The nanobody covered a largely helical surface, bordered by loops and a strand, on an MqsR family toxin of a type II toxin-antitoxin system from an unclassified Variovorax. All structures and outcomes here were computed, and none was measured.

Target sequence: MLRLGRISFKPDDSAMEKSKPRWSLSVVRALAVEGRWAVSHSALAGAARLGLDAAGLLRLVMALGSADFHRSMNRAADRRSWQDVYRTAGATGCVELKLSAQAELLIASCQACRP

Starting nanobody: QVQLVESGGGLVQAGGSLRLSCAASGISSSVKLMGWYRQAPGKERELVAGINLNDGYTYYADSVKGRFTISRDNAKNTVYLQMNSLKPEDTAVYYCAADDPGRYGDAYWGQGTQVTVSS

Modelled complex:
Amino acid sequence: MLRLGRISFKPDDSAMEKSKPRWSLSVVRALAVEGRWAVSHSALAGAARLGLDAAGLLRLVMALGSADFHRSMNRAADRRSWQDVYRTAGATGCVELKLSAQAELLIASCQACRP
Amino acid sequence: QVQLVESGGGLVQAGGSLRLSCAASGISSSVKLMGWYRQAPGKERELVAGINLNDGYTYYADSVKGRFTISRDNAKNTVYLQMNSLKPEDTAVYYCAADDPGRYGDAYWGQGTQVTVSS
């Protein structure tokens, strides 16, 4: 039985403190190492604008730490489409990744962080 | 200027062991992964093992799991690869890499060290 998510697109102080990731980094890393991962077309295009190919995206995922977690979000139309958002800073700026790890790791978005 | 210097390669009989070392200098705090790659003649360079410098998480290619162990000495910016139960298929040039994913795929590479496993 699946409950509708109580977390909005951004947590407010009345709902909860910052959500924990829907998937632990251990699960994310294990799926990546097992070769059970995919990159959406939009994530691949976003990565290319940042100079990354699919292998580069995988290395970025393997480099994530828990402090990079930004929030979990749900796509409004589906309520079952949770994505964990990570932000990792680098020499040329901040990169935002959106990922999910239900059956396999999906890298759904890669872009420069927005203000 | 980043420098990665590999050592410890050589000729060894199948079933033997080698330990590779990678001494890193000049790497910035934005480098979050270090690891080992290898390249056999006529093949693409492939990941062997890696370590996340923030939390110590290690990962391995399937072909080396249980036989190779990556480790680090944070005080000296040195990464090691212990290679046990070596097979002729492990013959390759082994490269140390320091990966700075914040520079969008910028990886620093050593010159490589040859590992040759004879049957």

Numbering ran sequentially along each chain. Initially, the binder's CDR1 and CDR2 lay against target M62 and nearby residues, while CDR3 reached target L52, R59, T92 and V95. Each step made substitutions in the template, the best binder so far, and was compared with it.

## Step 1: K32V/Y59M/G105T

K32V/Y59M/G105T was predicted to bind less strongly than the template. Binder K32 (CDR1) had hydrogen-bonded to target T88, which valine's side chain cannot do. Binder Y59 (CDR2) had rested on target V33 and M62, and the G105 backbone (CDR3) had bonded to target R59. The variant could not be placed reliably, so its contacts were unknown.

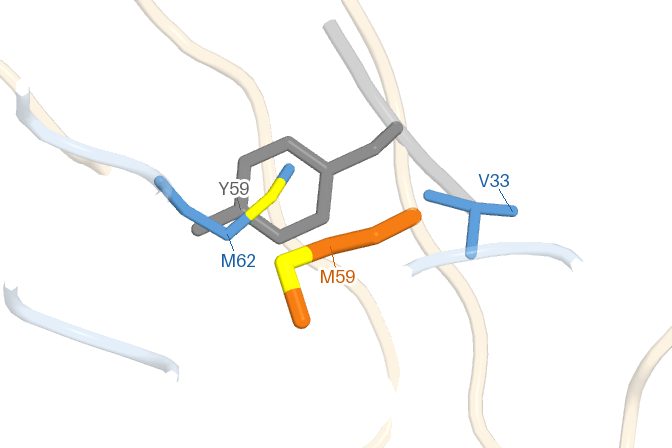
Y59M beside target V33 and M62, with the old side chain gray, the new one orange and target residues blue. Dashes in these pictures mark polar contacts in a single prediction; the discussion ignores those that don't recur across predictions.

## Step 2: N52L/R103K/Y104T

With N52L/R103K/Y104T, predicted affinity fell. Leucine lacked the amide with which binder N52 (CDR2) had bonded to the target M62 backbone. In CDR3, threonine replaced a ring lying against target L52 and V95, while R103 had only grazed target A91. No dependable pose emerged to distinguish these effects.

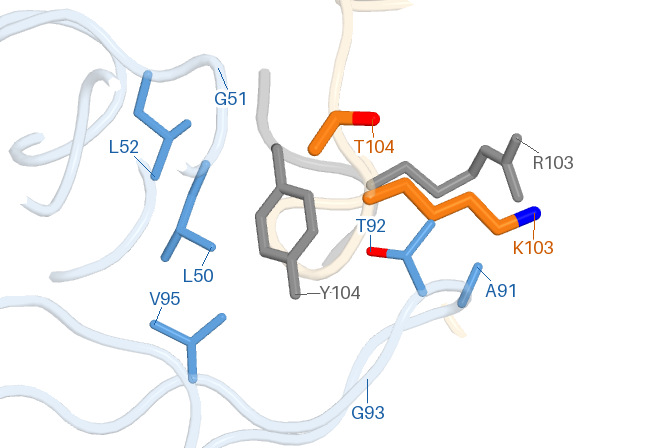
Y104T/R103K overlaid on the template's pose, near target L52, A91 and V95.

## Step 3: D55N/Y59K/Y104S

The prediction for D55N/Y59K/Y104S was a decline from the template. The substitutions removed the charge pairing binder D55 (CDR2) with target R29 and put polar side chains where two tyrosines had covered hydrophobic surface. Any of these might have contributed, but the binding geometry was uncertain.

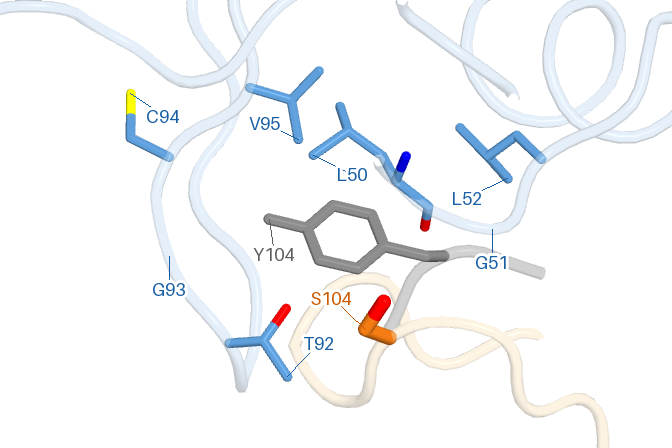
Y104S overlaid on the template's pose, near target L52 and V95.

## Step 4: Y57F/D99E/Y104F

Y57F/D99E/Y104F was modelled as binding more weakly than the template. Binder Y57 (CDR2) had lain against target R29 and M62, and D99 (CDR3) had just brushed target R59. Both rings and the charge were preserved, yet no reliable pose resulted, and the earlier contacts did not explain why.

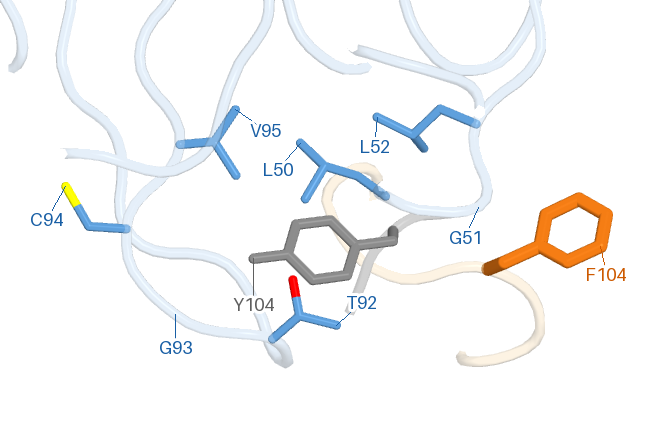
Y104F near target L52 and V95.

## Step 5: L33V/G102V

Introducing L33V/G102V lowered the expected affinity. Binder L33 (CDR1) had nestled against target R59, M62 and A63, and the G102 backbone (CDR3) had bonded to target T92. Valine may have been too short at the first position or too restrictive at the second, though the pose was too uncertain to tell.

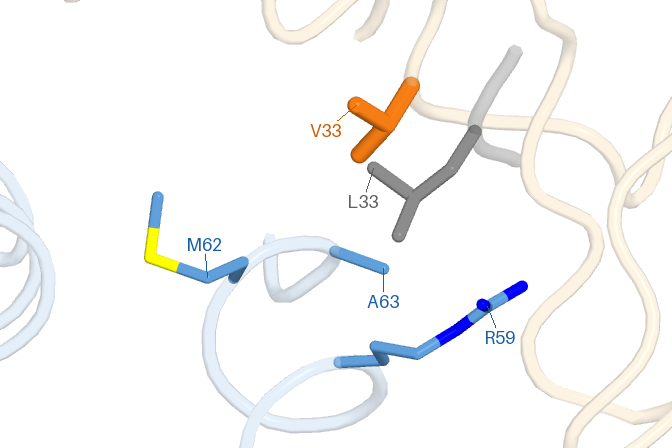
L33V beside target R59, M62 and A63.

## Step 6: N52Y/Y57N/P101E

For N52Y/Y57N/P101E, computed affinity dropped below the template's. A bulky ring replaced the binder amide bonded to the target M62 backbone, and a small amide replaced the ring against target R29 and M62. Binder P101 (CDR3) had made no consistent contact. The variant's placement remained unresolved.

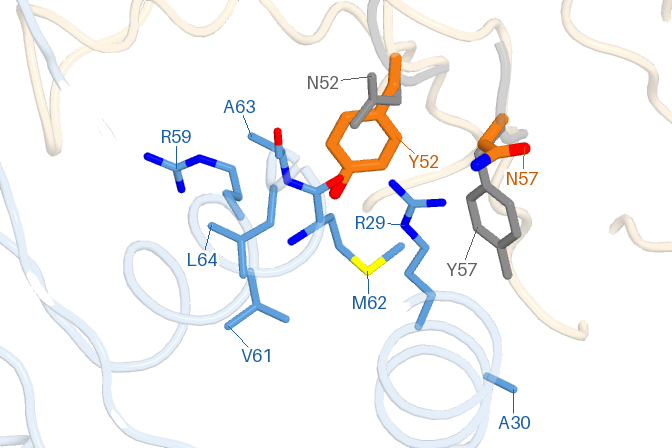
N52Y/Y57N overlaid on the template's pose, near target R29 and M62.

## Step 7: K32R/N54R

K32R/N54R was predicted to bind far more strongly and became the template. Binder R32 kept the hydrogen bond to target T88, added one to the A89 backbone and leaned against A63. In CDR2, where N54 had lacked a steady partner, R54 formed a salt bridge with target D68 and bonded to the A63 backbone. Binder N52 also gained a bond to the target L64 backbone. Arginine's reach and multiple donors probably suited these acceptors, although neither substitution was tested alone.

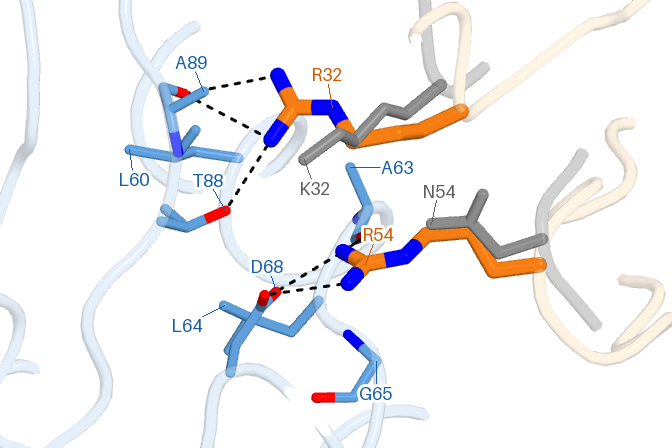
K32R/N54R with target A63, D68, T88 and A89.

## Step 8: R32N/Y57D

With R32N/Y57D, predicted affinity fell steeply, and no trustworthy pose was found. Asparagine was probably too short to span target A63, T88 and A89 as binder R32 had. Aspartate offered a charge complementary to target R29 but gave up the ring that had lain against it.

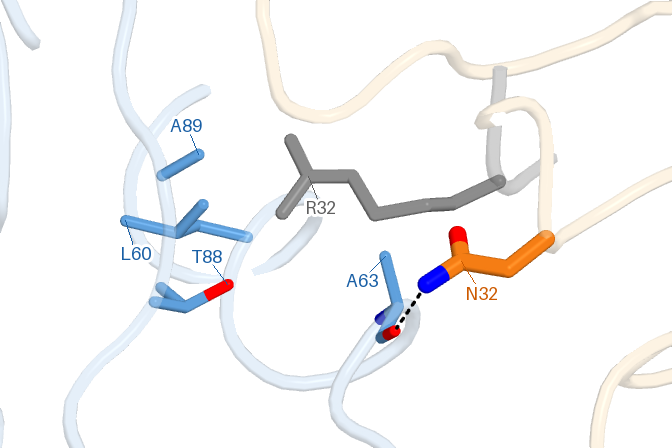
R32N near target A63, T88 and A89.

## Step 9: R32L/N52L/Y104V

The prediction for R32L/N52L/Y104V was a large decline. The leucines could not reproduce the hydrogen bonds from binder R32 to target T88 and A89, or from binder N52 to target M62 and L64. Valine replaced a tyrosine that now covered a broad patch including target L50, L52, L60 and V95. New contacts could not be established.

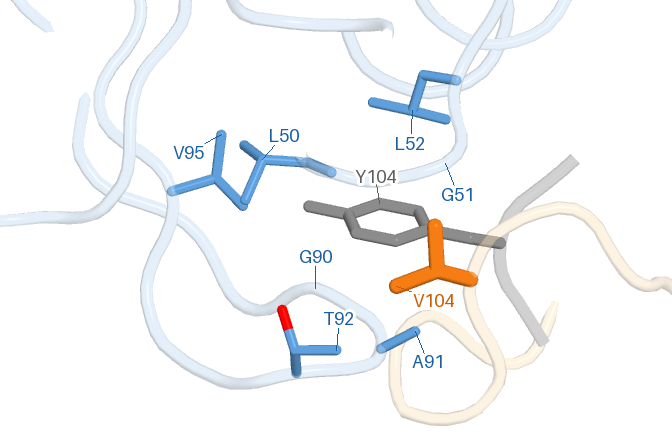
Y104V overlaid on the template's pose, near target L50, L52 and V95.

## Step 10: D55P/Y104F

D55P/Y104F was modelled as binding much more weakly, with an uncertain pose. Proline removed the salt bridge to target R29 and may have distorted CDR2. Phenylalanine kept the ring that had covered the target's hydrophobic patch, making proline the likelier, though unproven, cause.

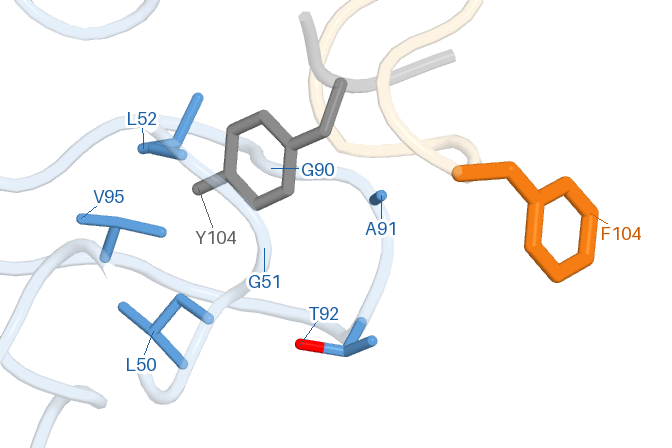
Y104F overlaid on the template's pose, near target L50, L52 and V95.

## Step 11: L33M/R54Q/Y104M

Introducing L33M/R54Q/Y104M sharply lowered the expected affinity. Neutral glutamine could not retain the salt bridge to target D68. Flexible methionines replaced the binder leucine against target M62 and A63 and the ring on the hydrophobic patch. Without a reliable pose, their effects remained unclear.

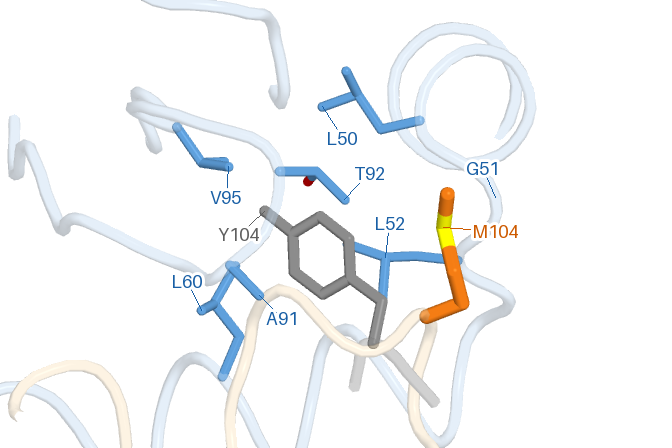
Y104M near target L50, L52, L60 and V95.

## Step 12: P101L

For P101L, computed affinity improved, and the variant became the template. Binder P101 had by now settled against target A89. Leucine touched target L60 instead and retained a backbone-to-backbone hydrogen bond with A91, while binder Y104 lost contact with target L52, G90 and A91. The gain may have reflected new hydrophobic contact or the release of proline's constraint on CDR3.

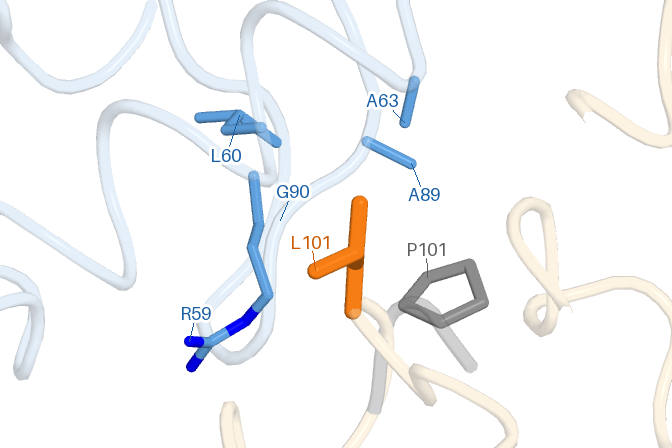
P101L beside target L60 and A89.

## Step 13: L101Q/Y104F/G105N

L101Q/Y104F/G105N was predicted to bind more strongly and was carried forward. Binder Q101 exchanged the target L60 contact for a hydrogen bond to the A89 backbone, keeping the A91 bond. Binder F104 lay against target L50, L52, G90 and A91, whereas the tyrosine had only skimmed A91. Binder N105, replacing a scarcely engaged glycine, bonded to the target G51 and D53 backbones and touched L52 and D53. The amides plausibly suited these exposed backbone groups. Y104F had also appeared in two unfavorable variants, so its own contribution was uncertain.

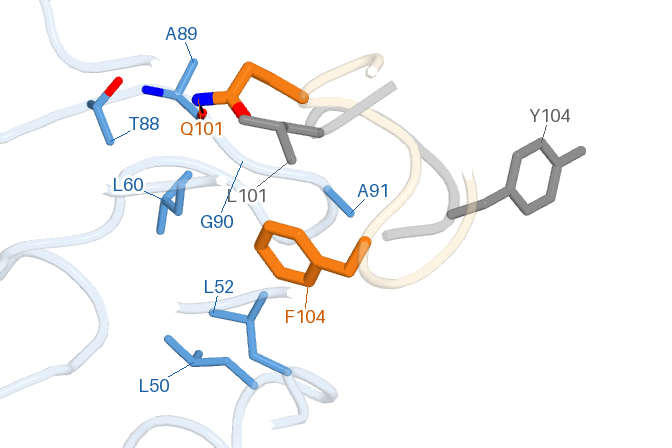
L101Q/Y104F with target L50, L52, L60, A89 and A91.

## Step 14: S29P/V31A/D106Y

With S29P/V31A/D106Y, predicted affinity rose, giving a new template. Neither CDR1 position contacted the target consistently, before or after. In CDR3, Y106 lay against target R59, which the aspartate had hardly reached. Binder framework residue Y37 gained a hydrogen bond to that arginine, and binder R32 engaged target A89. Meanwhile, binder D99 lost a salt bridge to target R59, and binder Y57 lost contact with target S26. Aromatic contact with the arginine may have helped, but it was not isolated from the CDR1 changes.

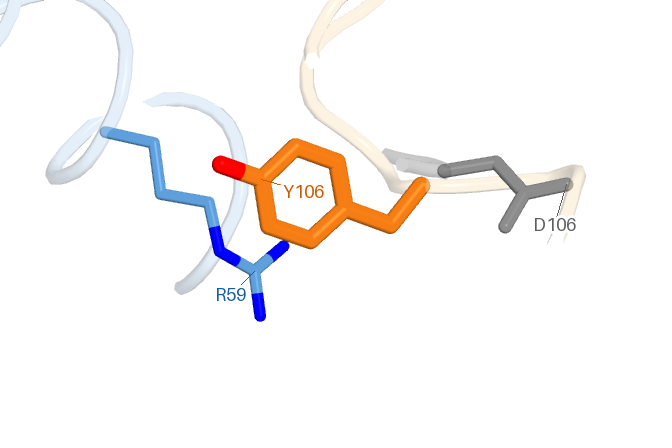
D106Y beside target R59.

## Step 15: R103F/F104Y

The prediction for R103F/F104Y was a steep decline. Binder F103 made closer contact with target A91 than arginine had. In the current template, however, F104 sat against target G56, R59, L60 and A63, with a backbone bond to R59, whereas Y104 touched only target L52 and G56. Hydrogen bonds from binder Y37, G102 and N105 to target R59, A91 and G51, respectively, also disappeared. Either substitution could have displaced CDR3.

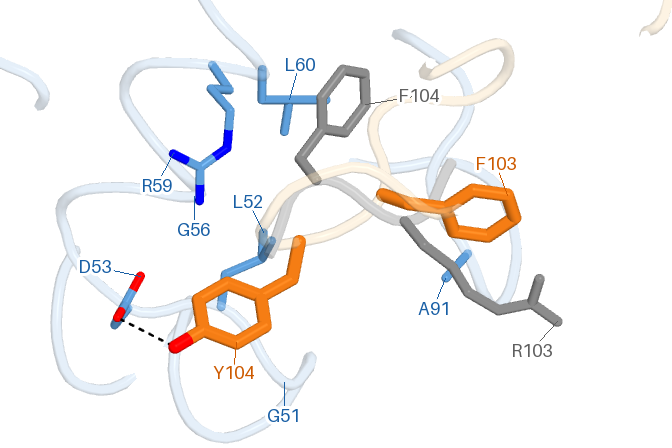
F104Y/R103F near target L52, G56, R59, L60 and A91.

## Step 16: N105K

N105K was modelled as binding far less strongly than the template. Binder N105 had bonded to the target G51 and D53 backbones and touched L52, but lysine made only a backbone bond to target R59. Binder F104 picked up target L52, while binder Y37 lost its bond to target R59. This single substitution suggested that a compact amide fitted the target loop better than a long, positive side chain.

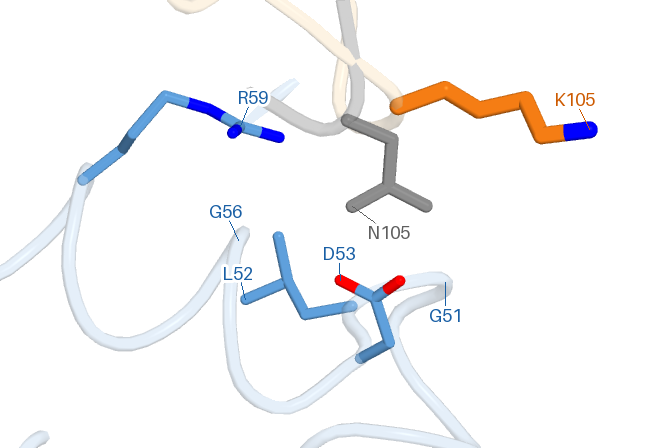
N105K near target G51, L52, D53 and R59.

## Step 17: D55L/Y57D/Y59Q

Introducing D55L/Y57D/Y59Q greatly reduced the expected affinity, and the variant could not be positioned with confidence. CDR2 gave up its salt bridge to target R29 and the rings covering target R29, V33 and M62. Moving the acidic group to binder position 57 apparently did not compensate.

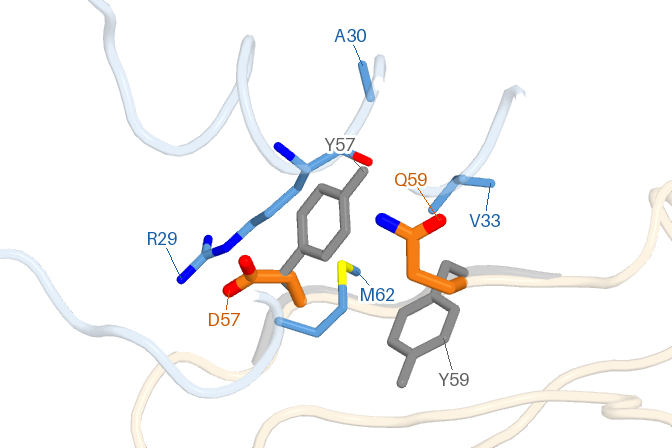
Y59Q/Y57D overlaid on the template's pose, near target R29, V33 and M62.

## Step 18: R103I/N105R

For R103I/N105R, computed affinity fell far below the template's. Position 103 stayed peripheral, brushing target L60 instead of A91. Binder R105 lost the bonds to target G51 and D53 and only grazed R59 and A91. Binder L33 and Y37 also lost target R59. The resemblance to N105K pointed to position 105, although isoleucine may have contributed.

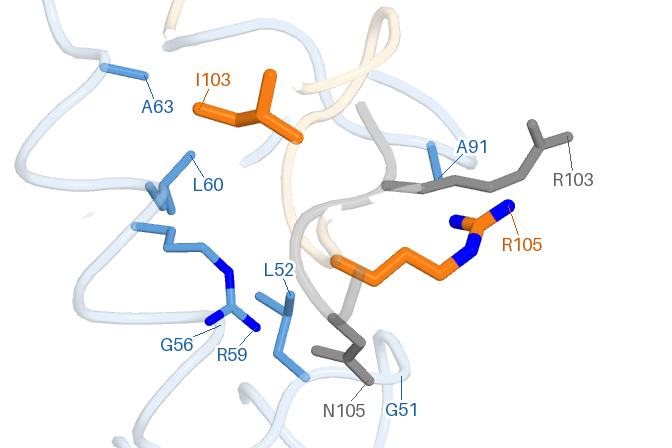
N105R/R103I near target G51, L52, R59, L60 and A91.

## What the predictions favored

The best design came from step 14 and carried S29P/V31A/K32R/N54R/P101Q/Y104F/G105N/D106Y. It had a confidently modelled interface and far stronger predicted binding than the starting nanobody.

Final nanobody: QVQLVESGGGLVQAGGSLRLSCAASGISPSARLMGWYRQAPGKERELVAGINLRDGYTYYADSVKGRFTISRDNAKNTVYLQMNSLKPEDTAVYYCAADDQGRFNYAYWGQGTQVTVSS

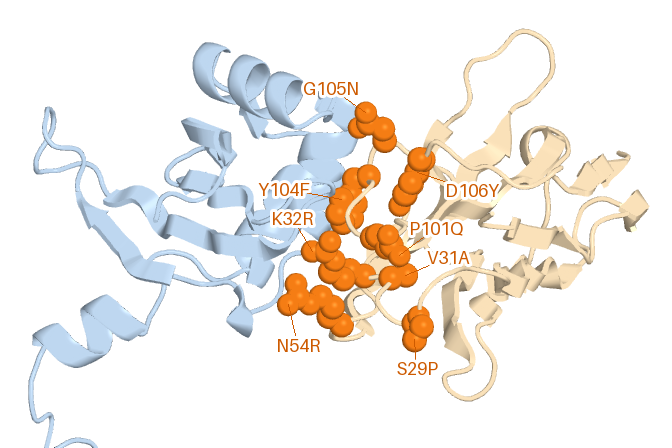
The final complex, with the target pale blue, the binder pale orange and side chains differing from the start as orange spheres.

The predictions favored long, positive donors at binder positions 32 and 54, directed at target T88, A89 and D68. They favored small amides at binder 52 and 105, bonding to the target backbone at M62/L64 and G51/D53. Binder D55 supplied the acid opposite target R29, with binder Y57 and Y59 covering target R29, V33 and M62. Around target R59, the preferred binder residues were hydrophobic or aromatic: L33, Y37, F104 and Y106. Binder G102 bonded to target A91 through its backbone, and leucine was preferred to proline at position 101 before glutamine replaced it.

The clearest substitution to avoid was lysine at binder 105, with arginine there also suspect. On evidence from combined substitutions only, the predictions disfavored removing the charges at binder 32, 54 or 55, replacing the amide at 52, or losing the rings at 57, 59 or 104.